Nanobody design against an Arm DNA-binding domain-containing protein

The target is an Arm DNA-binding domain-containing protein from Candidatus Magnetaquicoccus inordinatus.

Target sequence: MIMAQGKITKRAVDAIQAGTADQFLWDTDLKGFGLKTTTAGKKMYIIQYRHSNRLRRYTIGAHGVLTPEQARKEAIDLLAKVANGEDPAE

Starting nanobody, numbered sequentially rather than by an antibody scheme: QVQLQESGGGLVQAGGSLRLSCAASGRIDDIDLIGWFRQAPGKEREFVAAITWSSDLANYADSVKGRFTISRDNAKNTVYLQMNSLKPEDTAVYYCAALEVSDGGEITFYWGQGTQVTVSS

Backbone model:
């Protein structure tokens, strides 16, 4: 499992190559927002948060269907819902 | 600890405008996201708008897009909600909320006490 931090941009996401393990890029502009790249090369925008003392991960959508900017805006909405007591991953 | 103080609520006619302010104090460097929720009588509290504390990325509920604008004044540690083209449906208590996300993903919430906005026809 490979983890990194950086601003999630189209250029950054397009440059990621699949490896032998799932890779994660965590956004520096919005904590809790990230990109998962699978070993098969699928690139999915995610949020990660704790709810009821459990680590939760929710898939927002695929890179290419969403731009990084669209995905980050969705992440803001989802994290605000978590703040209001909702669990999107339920 | 973060404290949030709302101001700017009041009575306004439909079609009018109002600007809410939320002043943040305390450990404000820990804030990641700050914004507004609202609660009308007999309804659940709903998201209105939020902006990232350290960048200018904002998002809005569909019901307010194009009418409301969230902004930030870093020098005053204050977030604003400019509400234009107000409708009676916008009548609610408006709450400022701040959100801190730890490295472990734990979310801490801070809430203001609320300010009443009443839109008359």
């Amino acid at each position: 499992m490979i983890m990194a931090q950086g601003k999630i941009t189209k250029r950054a996401v397009d440059a990621i190559q699949a490896g032998t393990a799932d890779q994660f890029l965590w956004d520096t502009d919005l904590k809790g927002f990230g990109l998962k790249t699978t070993t098969a090369g699928k690139k999915m925008y995610i949020i990660q948060y704790r709810h009821s003392n459990r680590l939760r991960r929710y898939t927002i959508g695929a890179h290419g269907v969403l731009t990084p900017e669209q995905a980050r805006k969705e992440a803001i909405d989802l994290l605000a819902k978590v703040a209001n007591g909702e669990d999107p991953a339920e | 600890q973060v404290q949030l103080q709302e101001s700017g609520g009041g009575l306004v006619q439909a079609g009018g405008s109002l600007r809410l302010s939320c002043a943040a104090s305390g450990r404000i460097d820990d804030i990641d996201l700050i914004g507004w929720f609202r609660q009308a009588p007999g309804k659940e509290r709903e998201f209105v708008a939020a902006i990232t504390w350290s960048s200018d990325l904002a998002n809005y509920a569909d019901s307010v897009k194009g009418r409301f604008t969230i902004s930030r004044d870093n020098a005053k540690n204050t977030v604003y909600l400019q509400m234009n083209s107000l409708k009676p449906e916008d009548t609610a208590v408006y709450y400022c909320a701040a959100l801190e996300v730890s490295d472990g993903g734990e979310i801490t919430f801070y809430w203001g006490q609320g300010t009443q906005v009443t839109v008359s026809s």

Every structure and outcome here comes from computational prediction, and none from an assay.

Trial 1. D32Q replaces a CDR1 aspartate that lies against target K31. Computed binding goes down, and the starting design remains the current lead. The model cannot place the variant with confidence. Glutamine is longer and uncharged, so losing a short acid beside the lysine may be the cost.

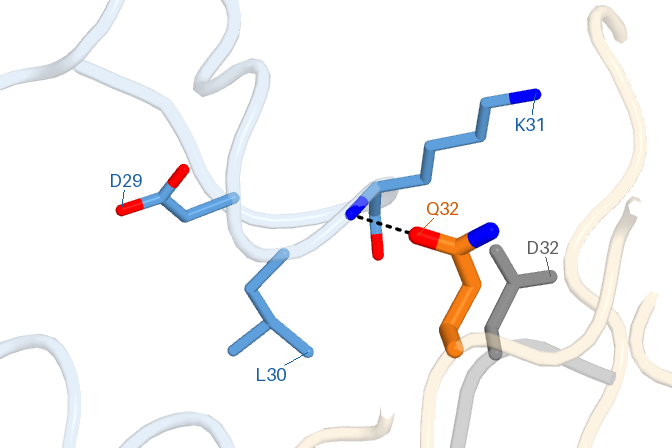
D32Q beside target D29, L30 and K31, with the old side chain gray, the new one orange and target residues blue. The close-ups each come from a single predicted structure, whose polar contacts are dashed; a bond that most other predictions lack is treated as absent in the text.

Trial 2. D32E, G104R and F109Y are made together. Binder D32 touches target K31, while in CDR3, G104 grazes target R50 and L55, and F109 rests on target V82 and A83. The variant is a poorer predicted binder and is dropped. Its placement is too uncertain to assign blame, though an arginine near target R50 could bring charge repulsion.

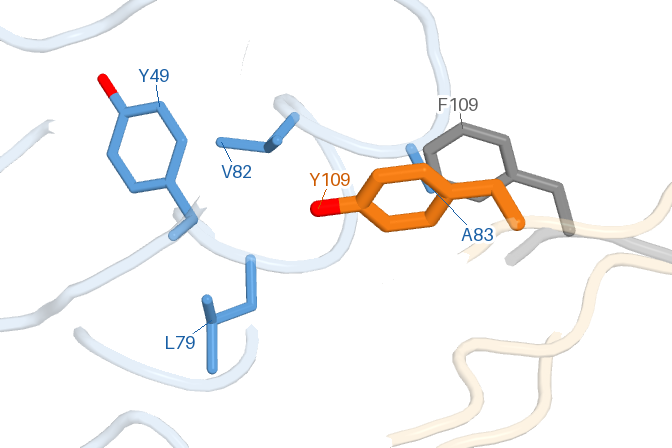
F109Y with target Y49, L79, V82 and A83.

Trial 3. F109H changes the binder ring that covers target V82 and A83. The design is predicted to bind more tightly and becomes the current lead. Histidine keeps only the A83 contact, while binder framework residue F47 gains target D77. A smaller side chain may let the nanobody settle better against this helix.

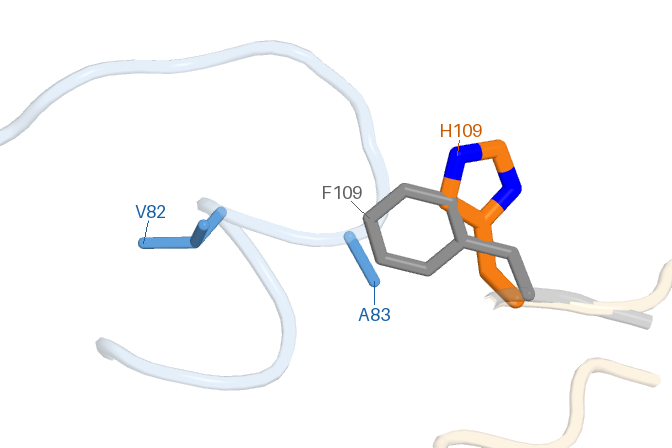
F109H with target V82 and A83.

Trial 4. S55V alters a CDR2 serine at the fringe of target D29, and I107L alters a CDR3 isoleucine touching target Y49, V82 and A83. Computed binding is about level, so neither is kept. Valine makes fuller contact with D29, while leucine holds Y49 and V82 but loses A83. The effects may be small or may cancel.

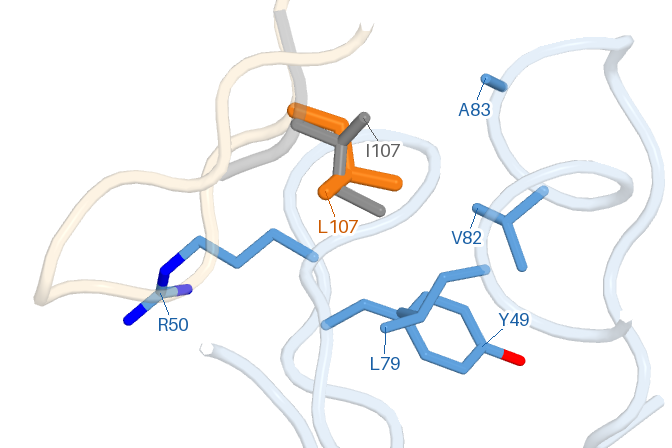
I107L with target Y49, R50, L79, V82 and A83.

Trial 5. V101I lengthens a CDR3 side chain lying along target K31. It comes out ahead in the prediction and joins the current lead. Isoleucine still touches K31, and binder H109 loses its firm contact with target A83. The extra carbon may cover the lysine's aliphatic stem better, but no new contact accounts for the gain.

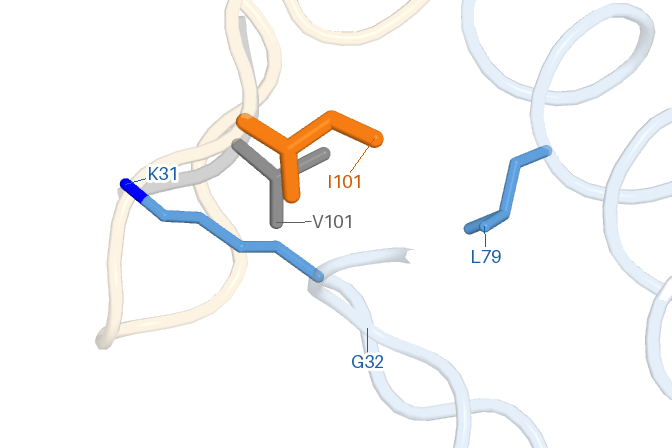
V101I with target K31, G32 and L79.

Trial 6. L99I moves the branch point of a CDR3 residue that touches target A83. Computed binding goes up, and the mutation is carried forward. Isoleucine reaches both A80 and A83, and binder I101 now meets target L79. With size and hydrophobicity unchanged, the likely benefit is a better fit to the helix's nonpolar face.

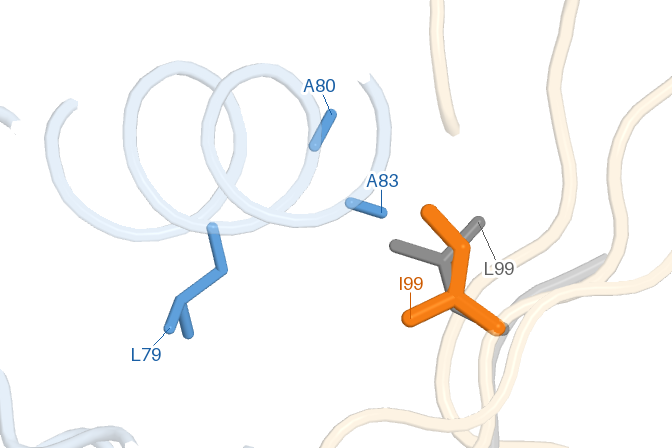
L99I with target L79, A80 and A83.

Trial 7. L33F and L57Y put rings in place of two binder leucines. L33, in CDR1, touches target L30 and I76, and L57, in CDR2, touches target R72, K73 and I76. The pair is predicted to bind more weakly and is set aside. F33 trades I76 for L79 and A80. Y57 keeps R72, loses K73 and I76, and hydrogen-bonds to target D29. Binder S55 also bonds to the D29 backbone, while binder I99 loses A80. The new bonds apparently do not repay the disturbed packing around I76, though neither mutation is tested alone.

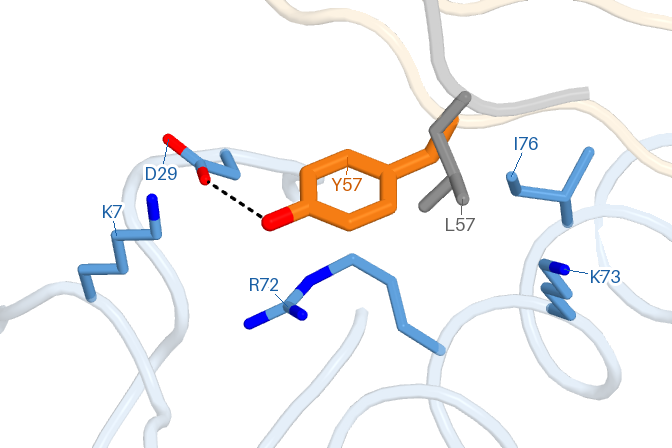
L57Y with target D29, R72, K73 and I76.

Trial 8. T52F enlarges a CDR2 threonine that sits against target I76. Computed binding goes down sharply, and the current lead stands. No reliable arrangement of the complex emerges. A rigid phenyl ring is probably too bulky for the space the threonine occupies.

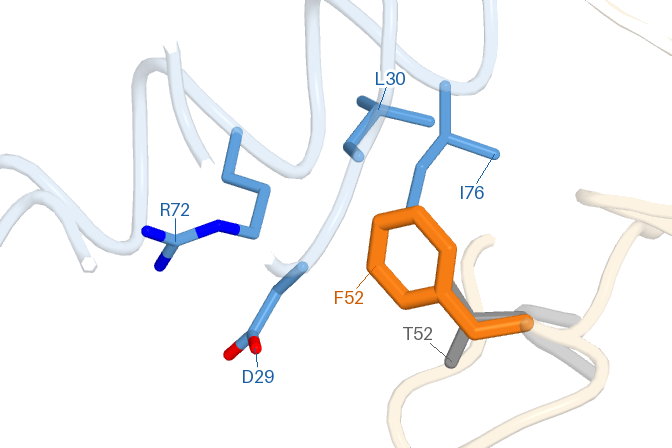
T52F with target D29, L30, R72 and I76.

Trial 9. T52I changes the same binder threonine on target I76, and S54R replaces a CDR2 serine just within reach of target D29. The result is a better predicted binder, and both mutations enter the current lead. I52 touches target L30 and R72 as well as I76, whereas R54 sits near the like charge of target K31. The compact, branched isoleucine is the more plausible source of the gain, although the two are not separated here.

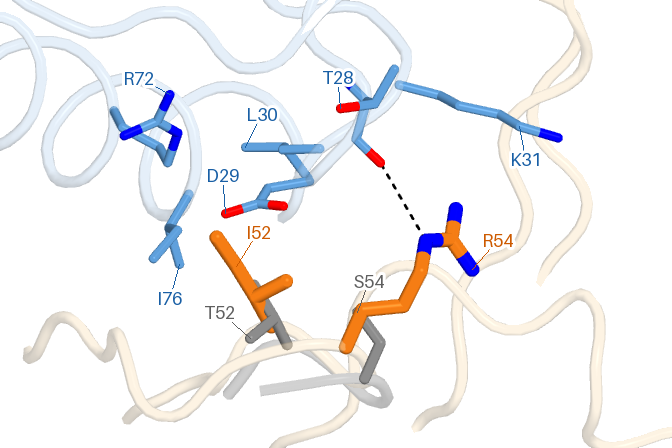
T52I and S54R with target D29, L30, K31, R72 and I76.

Trial 10. D32L removes the binder's acid beside target K31, and A50L enlarges a CDR2 alanine that only brushes target I76. The variant comes out far behind in the prediction and is discarded. L32 touches target L30 and K31, and L50 touches I76 and A80. However, binder F37 and I99 both lose A80, and binder F47 loses target D77. L50 may wedge the helix away, and the missing aspartate may add to the cost, since every variant that replaces D32 fares worse.

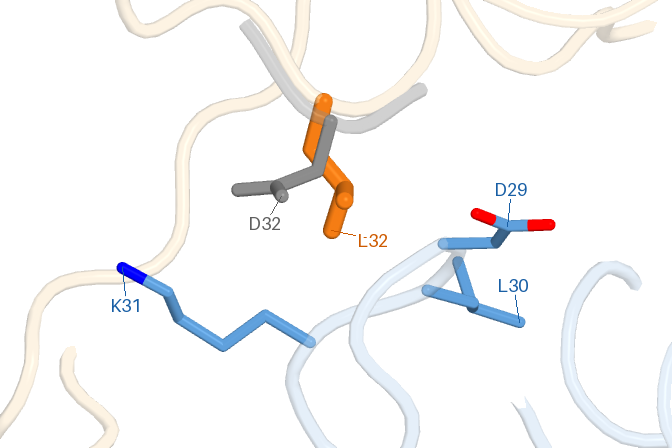
D32L with target D29, L30 and K31.

Trial 11. G105A adds a methyl group to a CDR3 glycine whose backbone hydrogen-bonds to the backbone of target R50. Predicted binding is essentially unchanged, and the current lead keeps its glycine. Alanine preserves the bond and adds contacts with target Q48 and Y49. The backbone pairing, which either residue can supply, seems to matter more than the methyl.

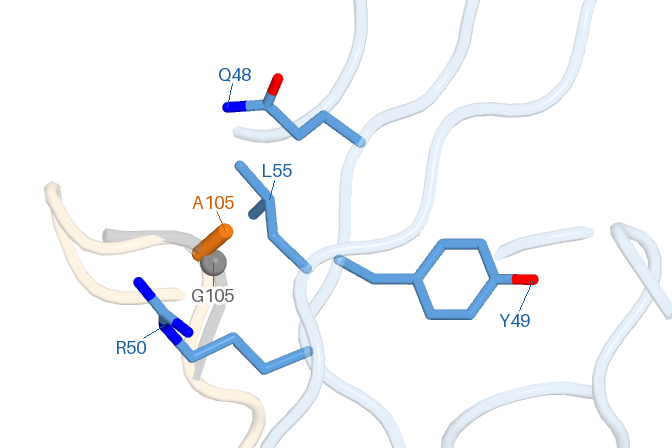
G105A with target Q48, Y49, R50 and L55.

Trial 12. A58S adds a hydroxyl to a CDR2 residue on the margin of target K73 and I76. Computed binding holds steady, and the mutation is not adopted. Serine stays just as peripheral, apparently finding no partner for its hydroxyl.

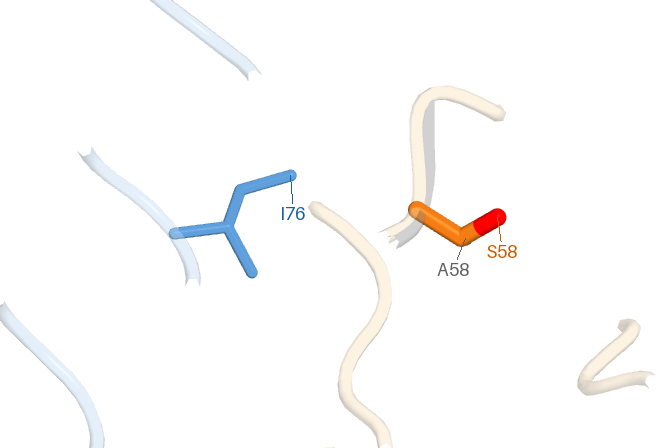
A58S with target I76.

Trial 13. R54L replaces the binder arginine near the positive charge of target K31. The prediction is about even, so R54 stays. Leucine makes no consistent contact with the target. The arginine thus seems neither very useful nor very costly, which supports I52 as the main contributor in trial 9.

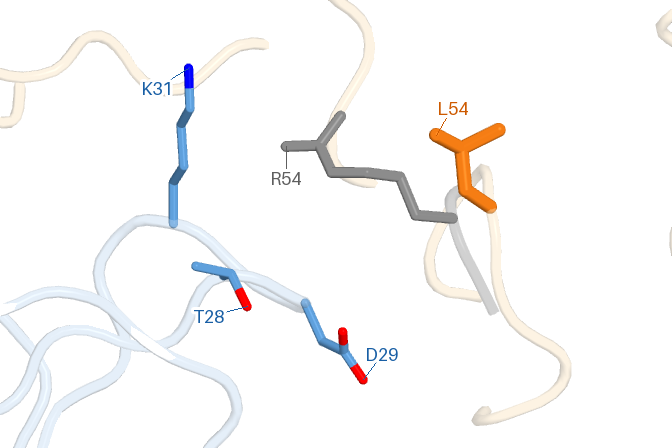
R54L with target T28, D29 and K31.

Trial 14. E106Y exchanges a CDR3 glutamate lying against target R50 for an aromatic residue. The variant is a comparable predicted binder and is not retained. Tyrosine also leans on R50, suggesting that this contact does not depend on a negative charge.

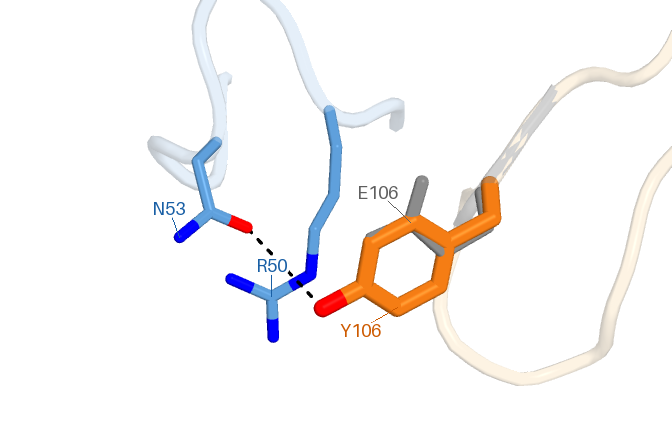
E106Y with target R50 and N53.

Trial 15. E106D shortens the same binder glutamate at target R50. Computed binding hardly moves, and E106 remains. Aspartate only skims the arginine, so even close side-chain contact appears dispensable here.

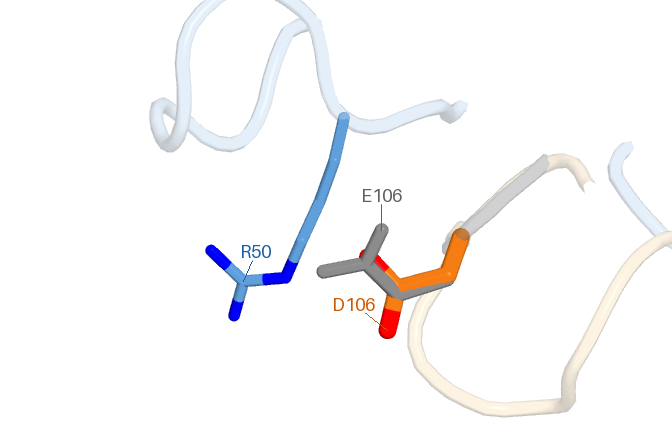
E106D with target R50.

Trial 16. L57F replaces the binder leucine spanning target R72, K73 and I76. The design is predicted to bind more weakly, leaving the current lead in place. Phenylalanine keeps all those neighbors and adds target E69, so the contacts alone do not explain the loss. Together with trial 7, it suggests that a ring suits this charged stretch of helix poorly.

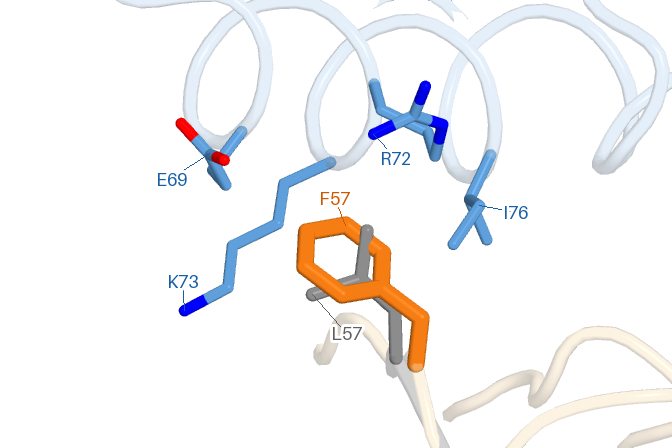
L57F with target E69, R72, K73 and I76.

Trial 17. G104F puts a large side chain on the binder glycine at the edge of target R50 and L55. It draws level in the prediction and is not taken up. Phenylalanine engages these residues no more than glycine does, probably because it points mostly into solvent.

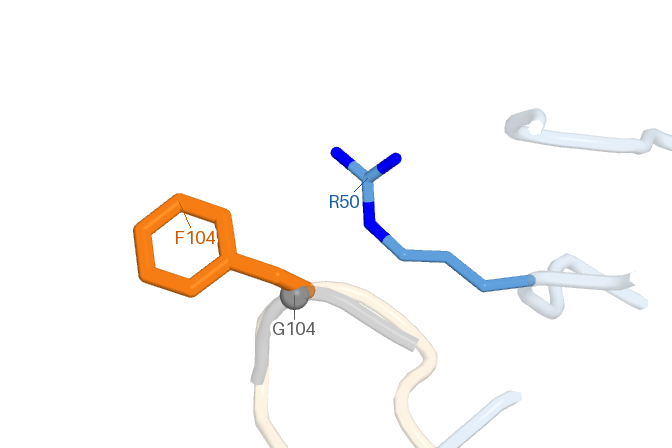
G104F with target R50.

Trial 18. L57E, G105A and H109A are combined. Binder L57 touches target R72, K73 and I76, G105 pairs with the backbone of target R50, and H109 by now only grazes target A83. Computed binding goes up, and this variant becomes the current lead. E57 forms a salt bridge with R72, despite lying near the like charge of target D29. A105 keeps the backbone bond and adds target Q48 and Y49, while A109 stays marginal. Binder I107 gains contact with Y49, and framework W111 with target N84. Since G105A alone was neutral, the salt bridge or the extra room at position 109 may be responsible, but neither is isolated.

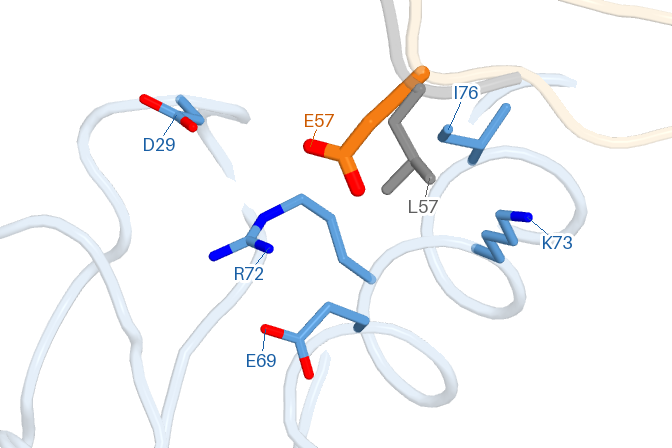
L57E with target D29, E69, R72, K73 and I76.

The design from trial 18 is the best overall. It is a far better predicted binder than the start, with a confidently modelled interface, and carries T52I, S54R, L57E, L99I, V101I, G105A and F109A.

Final sequence: QVQLQESGGGLVQAGGSLRLSCAASGRIDDIDLIGWFRQAPGKEREFVAAIIWRSDEANYADSVKGRFTISRDNAKNTVYLQMNSLKPEDTAVYYCAAIEISDGAEITAYWGQGTQVTVSS

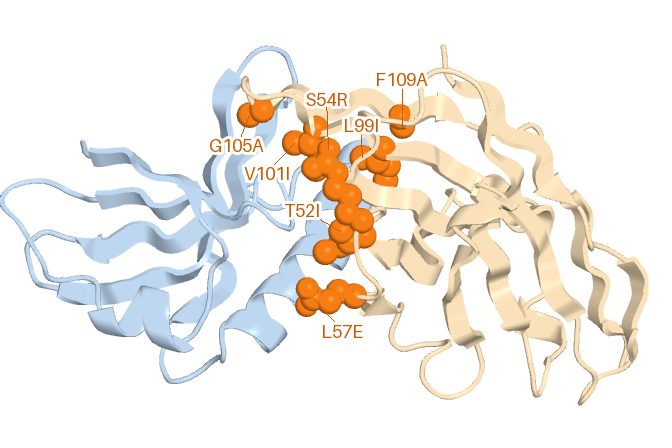
The final complex, with the target pale blue, the binder pale orange and side chains that differ from the start as orange spheres.

The predictions favor a binder that covers the target helix from R72 to N84 with closely fitting nonpolar side chains. Binder L33 and I52 meet target L30 and I76, I99 covers A80 and A83, I101 lies between K31 and L79, and I107 bridges Y49, V82 and A83. Isoleucine is the favored residue among those tried at 52, 99 and 101. Framework F37, F47 and W111 complete this surface, and position 109 can be small.

Polar contacts surround that core. Binder R45 hydrogen-bonds to target N84, N59 to the backbone of K73, and the CDR3 backbone at 104 and 105 to R50. Binder D103 forms a salt bridge with target K31, and E57 with R72, although the case for E57 rests on a combined trial. Aspartate is best kept at binder position 32, even though it is not among the final design's close contacts.

The predictions disfavor aromatic rings at binder positions 52 and 57 and, less certainly, added bulk at 33 and 50, where new contacts come with the loss of existing ones on the helix. The substitutions tried singly at 54, 58, 104, 105 and 106 leave computed binding about where it was, so shape around target I76 and A80 appears to matter more than added contact at the rim.